# Mutating an antibody against an XRE family regulator

The surface this antibody Fv covered was mostly helical, with a little strand and loop at its margins, and it mixed charged and polar side chains with an exposed tyrosine. It belonged to an XRE family transcriptional regulator from Paenibacillaceae, possibly one domain of the full protein.

Target: MPSSLHLGESRVPELCRKRGITQAELARRLGVTRQFIYKVNQRLANFSFEQAINAAYILDCRAEDLHVIEIGTRTE

Starting Fv: VH: QVQLLQSGAELVRPGASVTLSCKASGYTFTDYDIHWVKQTPVRGLDWIGAFDPESGSTASNQKVKGRAILTADKSSSTAYMELRSLTSEDSAVYYCTRLEYGFGLDVWGTGTTVTVSS VL: DVLMTQTPLSLPVSLGGQASISCRSSQSVQNGLFFTNFEWYLQKPGQSPKLLIYKASRRYSGVPDRFSGSGSGTDFTLKISRVETEDLGVYYCFQYLNYLGTFGGGTKLEIK

Backbone model:
């Protein structure tokens, strides 16, 4: 099984708190729903690349900071 | 400052209904789910249900299904819980509280005491 | 439904001592590999409950570092070092999985 990087725990809730905005406000600025943000946090969805860049800009971080980055083996 | 202000004590008769209110201030009401929690000395805290003011979606525990109606008025930033068909077992302190997803129930109201007298 | 069992029900301690509170759930409260929807709350006498620990092990804002949470899956522990009078009250564990919340039965921390 080849190694790959994958997205771990979402840092969006903590980054929003640090930035002083709600996850609902982040969602509005990204043009998505609050529930989409929750699915990203649950790892049931991913930001598109453009969404990740914009989220990072809004949250004053880098796009790769939005999640814990983990090395893993894909399971199927 | 962020707070949830709950309505005052209620004295009601068995079989009646009561509506409890929970007014939010200091934050955007539709940004957070509102939860309702019952407290008695014997059982402690007992989760009743949740209401999403953005979508109107609700969930409630099995014990109160059909008797607890969760609603809100967005224009006044106020959540409501109506409890129907009251019995003495519904005598309790009822809290509203706000869920910040990814953290928890981070803001609590002061509680409303409901007394169901026979 | 998820059942949450707290032990002990009452926990007498000396000031400056240590306390350990256990919470077991009837099924895992982890949502996927990376999200644990499990919290600890303290209700001091005459007050509303307050959030202490979220995601099983993370202290909420303003919570002193003598509080620590641990555990995963079904078994969770709250430890309190150097117990102070401000720590007295009833501690509750809580989970909120799939839109259904459950509190544990509570643990009363008191001075012996």

All structures and changes in binding were computed, not measured. Each candidate was built on the best design so far, the incumbent, and compared with it. Binder residues are labelled heavy or light and numbered sequentially along each chain; unlabelled residues are the target's.

## Heavy E54W and heavy G102W

Heavy E54, in CDR-H2, formed a salt bridge with R34, while heavy G102, in CDR-H3, only grazed P13. With tryptophan at both, the predicted hold on the target weakened sharply. The candidate could not be placed reliably, so its contacts were unknown. Lost charge pairing or added bulk may have been responsible.

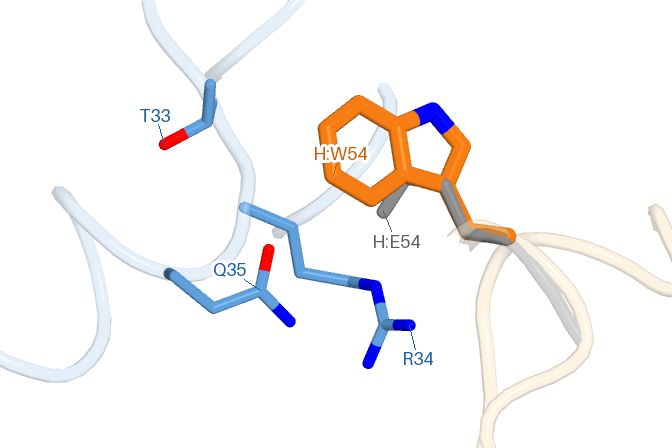
Heavy E54W near R34 and Q35, overlaid on the incumbent's pose, with the old side chain gray, the new one orange and target residues blue. The close-ups each come from a single predicted structure, whose polar contacts are dashed; the text counts only contacts that most of the models share.

## Heavy F103S and light Y60E

Heavy F103 lay against P13 and R17, and light Y60, in CDR-L2, hydrogen-bonded to R17. The modelled effect of serine and glutamate here was a much looser hold, with no dependable pose. Serine probably could not cover the nonpolar surface that the phenyl ring had.

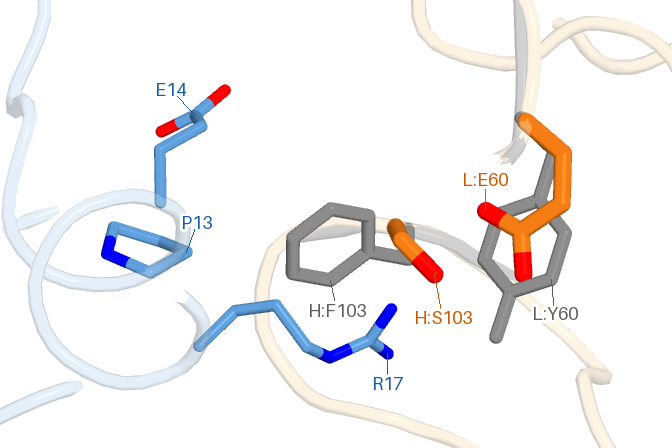
Heavy F103S and light Y60E near P13, E14 and R17, overlaid on the incumbent's pose.

## Heavy D31H and heavy E54S

Heavy D31, in CDR-H1, hydrogen-bonded to T22, rested against T22 and A24, and paired with R28. Heavy E54 paired with R34. Computationally, this candidate bound far less favorably than the incumbent, and its position was uncertain. Both mutations removed an acid facing an arginine, a plausible cost.

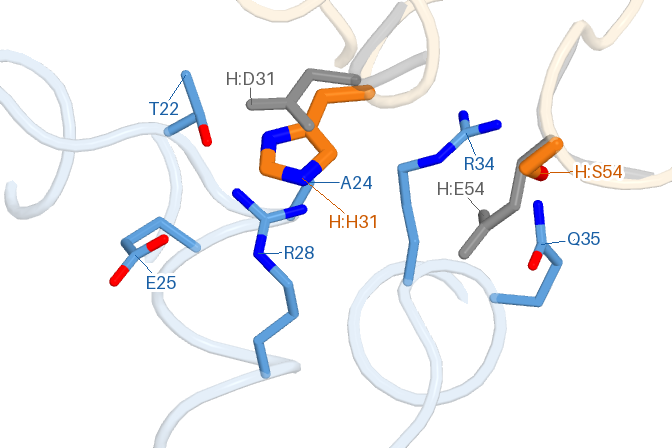
Heavy D31H and heavy E54S near T22, R28 and R34, overlaid on the incumbent's pose.

## Heavy D52R and heavy Y101L

Heavy D52 paired with R34 and hydrogen-bonded to Q35. Heavy Y101 lay against Y38 and Q42, hydrogen-bonded to Q42 and made a backbone hydrogen bond with Q23. Expected binding was much weaker, and no clear pose emerged. Arginine would likely repel R34, and leucine's side chain cannot hydrogen-bond.

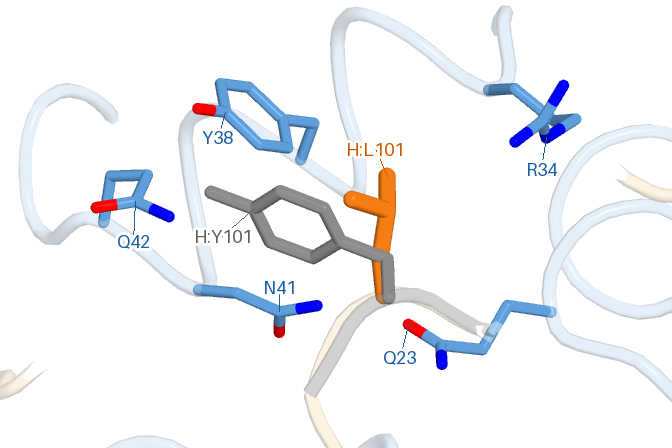
Heavy Y101L with Q23, Y38 and Q42.

## Heavy E100I and light Y54I

Heavy E100 formed a salt bridge with R17; light Y54, in the framework, had no lasting target contact. When both became isoleucine, predicted binding declined steeply, leaving no trustworthy pose. The missing charge was one possible cause, altered support for the loops another.

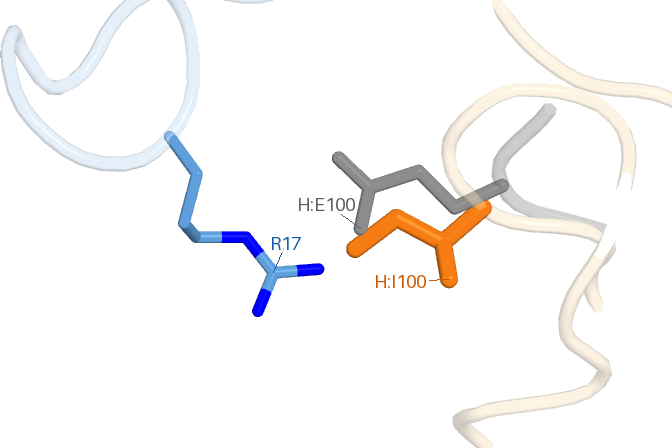
Heavy E100I near R17, overlaid on the incumbent's pose.

## Heavy E100Q and heavy D106N

Both of these CDR-H3 acids paired with R17. With amides in their place, the binder was expected to bind far less tightly, and its placement was unresolved. Amides keep nearly the same shape, so the result suggested that negative charge near R17 mattered.

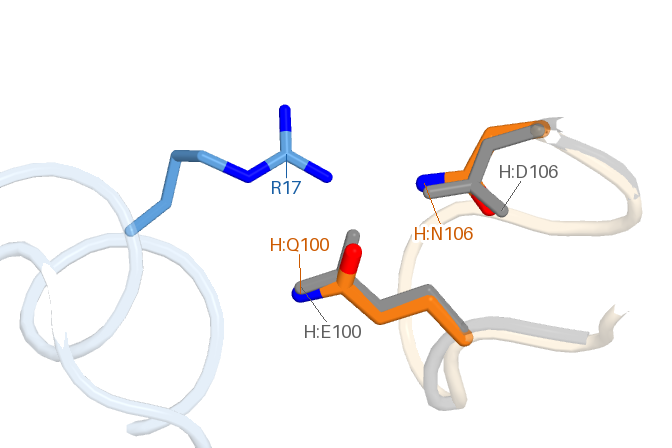
Heavy E100Q and heavy D106N near R17, overlaid on the incumbent's pose.

## Heavy F103R and light A56V

Heavy F103 covered P13 and R17, whereas light A56 made no regular target contact. These mutations greatly weakened predicted binding and gave no convincing pose. Like serine earlier, arginine removed the ring, and it may also have been repelled by R17.

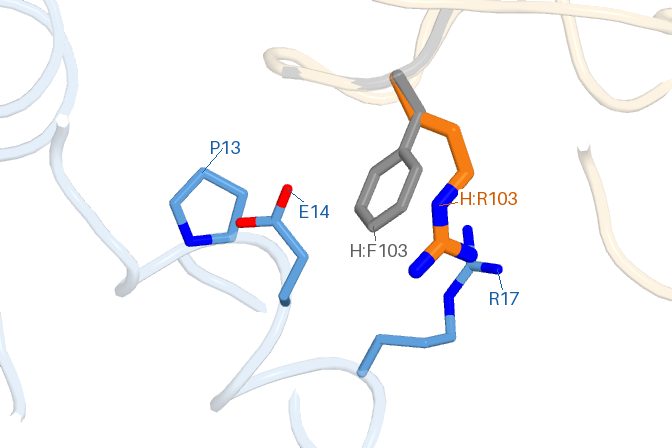
Heavy F103R near P13, E14 and R17, overlaid on the incumbent's pose.

## Light Y60E and light Y99F

Light Y60 hydrogen-bonded to R17, and light Y99, in CDR-L3, had no consistent target contact. The modelled effect was a tighter hold, and this candidate became the incumbent, carrying both mutations forward.

Light E60 formed a salt bridge with R17, while light F99 remained unengaged. The new charge pair was the likelier explanation, though neither mutation was tested alone. This also pointed to heavy F103S as the liability when light Y60E first appeared.

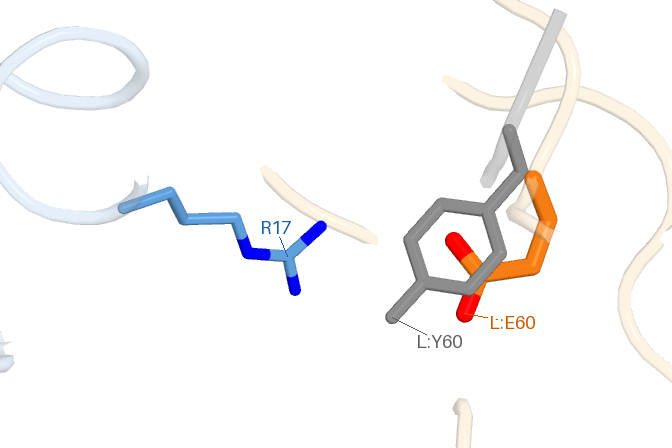
Light Y60E with R17.

## Heavy E100T and light F34L

In the new incumbent, heavy E100 no longer touched the target consistently. Light F34, in CDR-L1, lay against G8, E9 and E70. Computationally, the candidate bound much less favorably and could not be positioned with confidence. Leucine may have covered less surface, or heavy E100's charge may have helped from a distance.

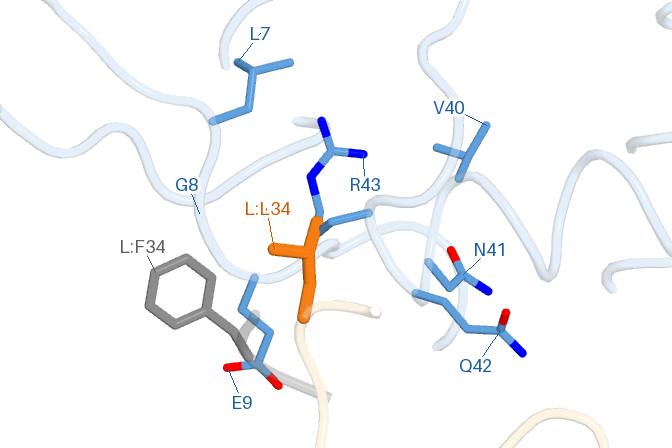
Light F34L near G8, E9 and R43, overlaid on the incumbent's pose.

## Heavy D31G and light R58F

Heavy D31 engaged T22, A24 and R28, while light R58, in CDR-L2, formed salt bridges with E9 and E14. Expected binding fell far below the incumbent's, with no reliable pose. Neither replacement could pair with a charge, which probably loosened both chains' grip.

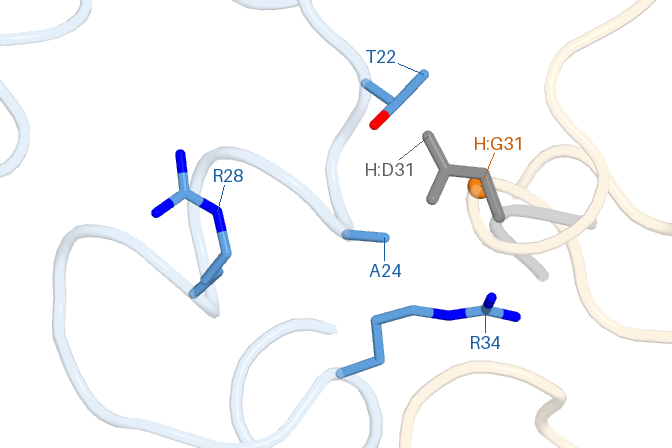
Heavy D31G with T22, A24 and R28.

## Heavy D31P and light G32S

Heavy D31 again held T22, A24 and R28; light G32 had no stable target contact. With proline and serine introduced, predicted binding dropped heavily and the pose was uncertain. Like histidine and glycine, proline offered R28 no acid, although either mutation could also have distorted its loop.

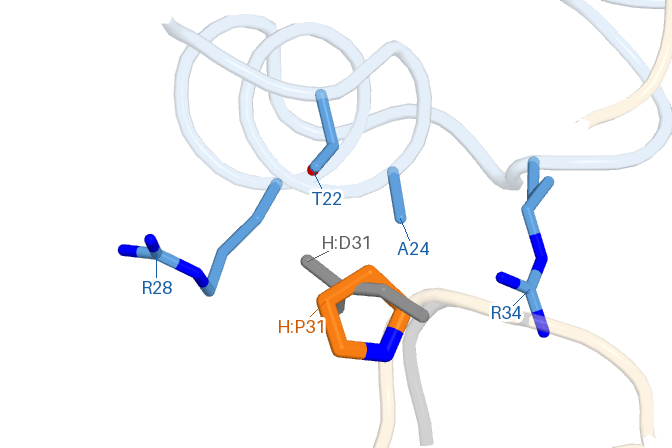
Heavy D31P with T22, A24 and R28.

## Heavy S57K and heavy Y101E

Heavy S57, in CDR-H2, had no persistent target contact, while heavy Y101 engaged Q23, Y38 and Q42. With lysine and glutamate, the binder was expected to bind more tightly, and both mutations passed into the new incumbent.

Heavy E101 kept the backbone bond with Q23, the contact with Y38 and the hydrogen bond to Q42, though it no longer nestled against Q42. Heavy K57 stayed unengaged, and light F35 replaced light F34 against E9. Glutamate apparently preserved tyrosine's polar role, but the contacts did not explain the gain or assign it to either mutation.

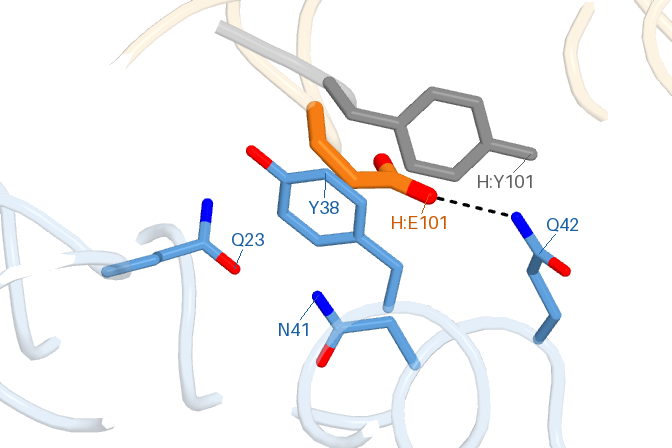
Heavy Y101E with Q23, Y38 and Q42.

## Heavy E101G and light R58Y

Heavy E101 engaged Q23, Y38 and Q42, and light R58 paired with E9 and E14. Together, the mutations weakened predicted binding considerably.

Heavy G101 made backbone hydrogen bonds with Q23 and Y38 but lost Q42, and light Y58 only hydrogen-bonded to E9. Heavy E100, which had regained R17 in the incumbent, switched to Q23. Heavy F103 left E14, and light F34 took E9 back from light F35. The new hydrogen bonds apparently could not offset the lost salt bridges.

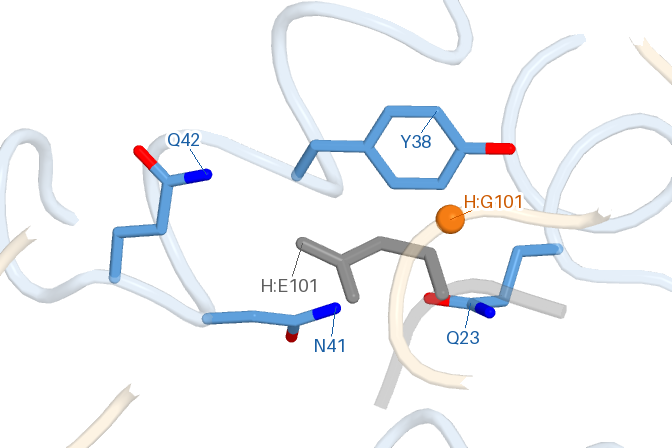
Heavy E101G with Q23, Y38 and Q42.

## Heavy Y32L and heavy E100D

Heavy Y32, in CDR-H1, rested against T22, and heavy E100 paired with R17. The modelled effect was a far looser hold. Heavy D100 kept the salt bridge, but heavy L32 lost steady contact with the target. That made the missing ring the more visible cause, though the shorter acid might also have strained its loop.

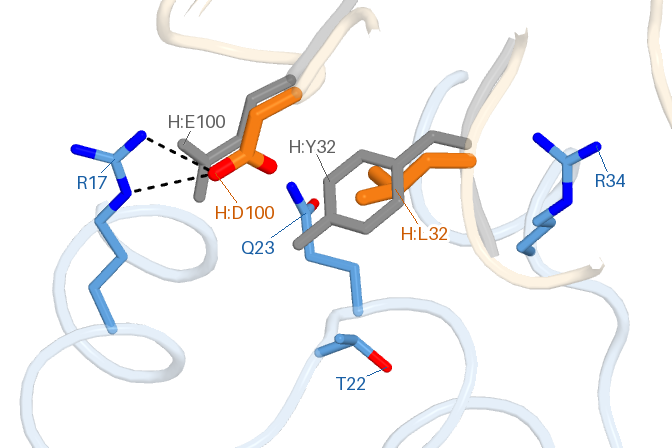
Heavy E100D and heavy Y32L with R17, T22 and Q23.

## Heavy E54W and heavy E101M

Heavy E54 paired with R34, and heavy E101 engaged Q23, Y38 and Q42. Computationally, this candidate compared very unfavorably with the incumbent.

Heavy W54 made no lasting contact. Heavy M101 kept Q23 and Y38 and touched N41, but lost the bond to Q42. Light F99 reached Y38, while light F35 left E9. The added packing seemingly could not replace the polar interactions.

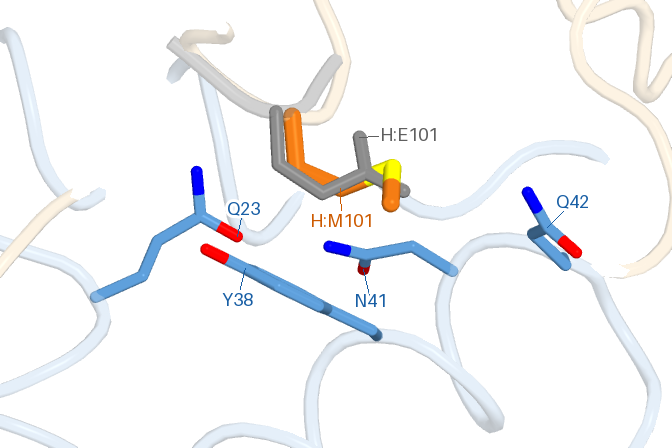
Heavy E101M with Y38, N41 and Q42.

## Heavy D52Y and heavy E101V

Heavy D52 held R34 and Q35, and heavy E101 held Q23, Y38 and Q42. Expected binding was far weaker, and no credible pose emerged. Tyrosine removed an acid beside R34, and valine, like leucine, glycine and methionine, was presumably a poor partner for Q42.

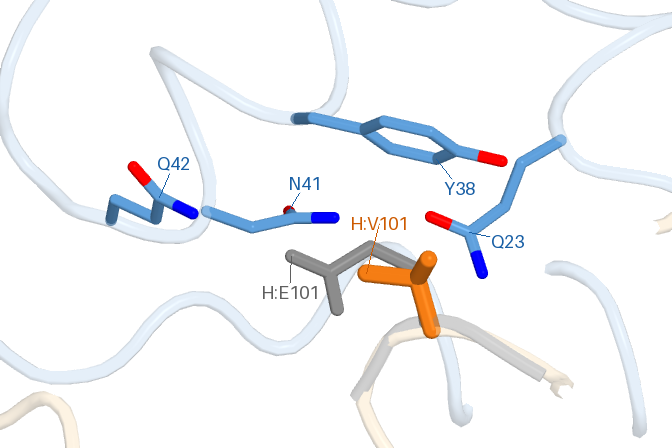
Heavy E101V with Q23, Y38 and Q42.

## Heavy T30P and light R58Y

Heavy T30, in CDR-H1, only brushed R34, while light R58 paired with E9 and E14. With proline and tyrosine introduced, predicted binding declined, and the incumbent stayed. Heavy P30 still skimmed R34, but light Y58 scarcely reached E9, so the lost salt bridges were the likelier cause.

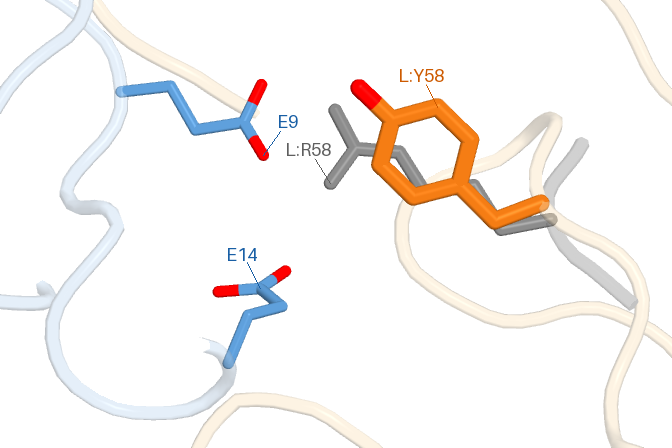
Light R58Y with E9 and E14.

## The resulting design

The best design overall carried heavy S57K, heavy Y101E, light Y60E and light Y99F. It was predicted to bind far better than the starting Fv, with moderate confidence in the modelled interface.

Final Fv: VH: QVQLLQSGAELVRPGASVTLSCKASGYTFTDYDIHWVKQTPVRGLDWIGAFDPESGKTASNQKVKGRAILTADKSSSTAYMELRSLTSEDSAVYYCTRLEEGFGLDVWGTGTTVTVSS VL: DVLMTQTPLSLPVSLGGQASISCRSSQSVQNGLFFTNFEWYLQKPGQSPKLLIYKASRRESGVPDRFSGSGSGTDFTLKISRVETEDLGVYYCFQYLNFLGTFGGGTKLEIK

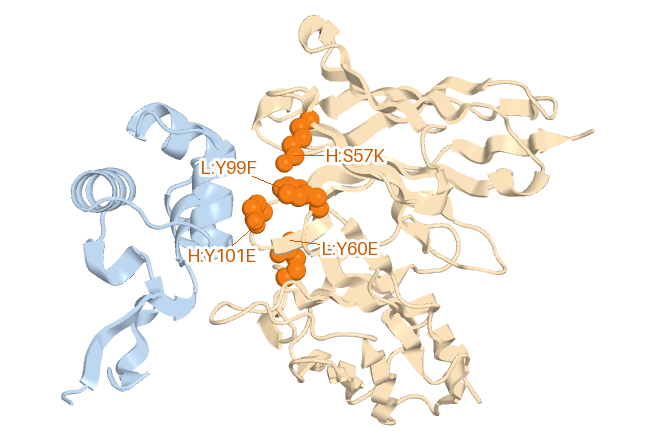
The final complex, with the target pale blue, the binder pale orange and side chains that differ from the start as orange spheres.

## What this target wanted

Because mutations came in pairs, these preferences remained inferences. Above all, the predictions favored matching the target's charges: heavy D31 against R28; heavy D33, heavy D52 and heavy E54 around R34; and heavy E100 and light E60 beside R17. The acidic patch suited bases, with light K55 at E9 and light R58 spanning E9 and E14.

Aromatic rings supplied the packing, with heavy F103 over P13, E14 and R17, heavy Y32 against T22, and light F34 or light F35 at E9. Heavy position 101 suited a side chain that could lie against Y38 and hydrogen-bond to Q42, as glutamate and tyrosine did.

The predictions argued against neutralizing the paired charges, placing arginine opposite the target's arginines, replacing those rings with smaller side chains, or trading polar bonds for hydrophobic bulk.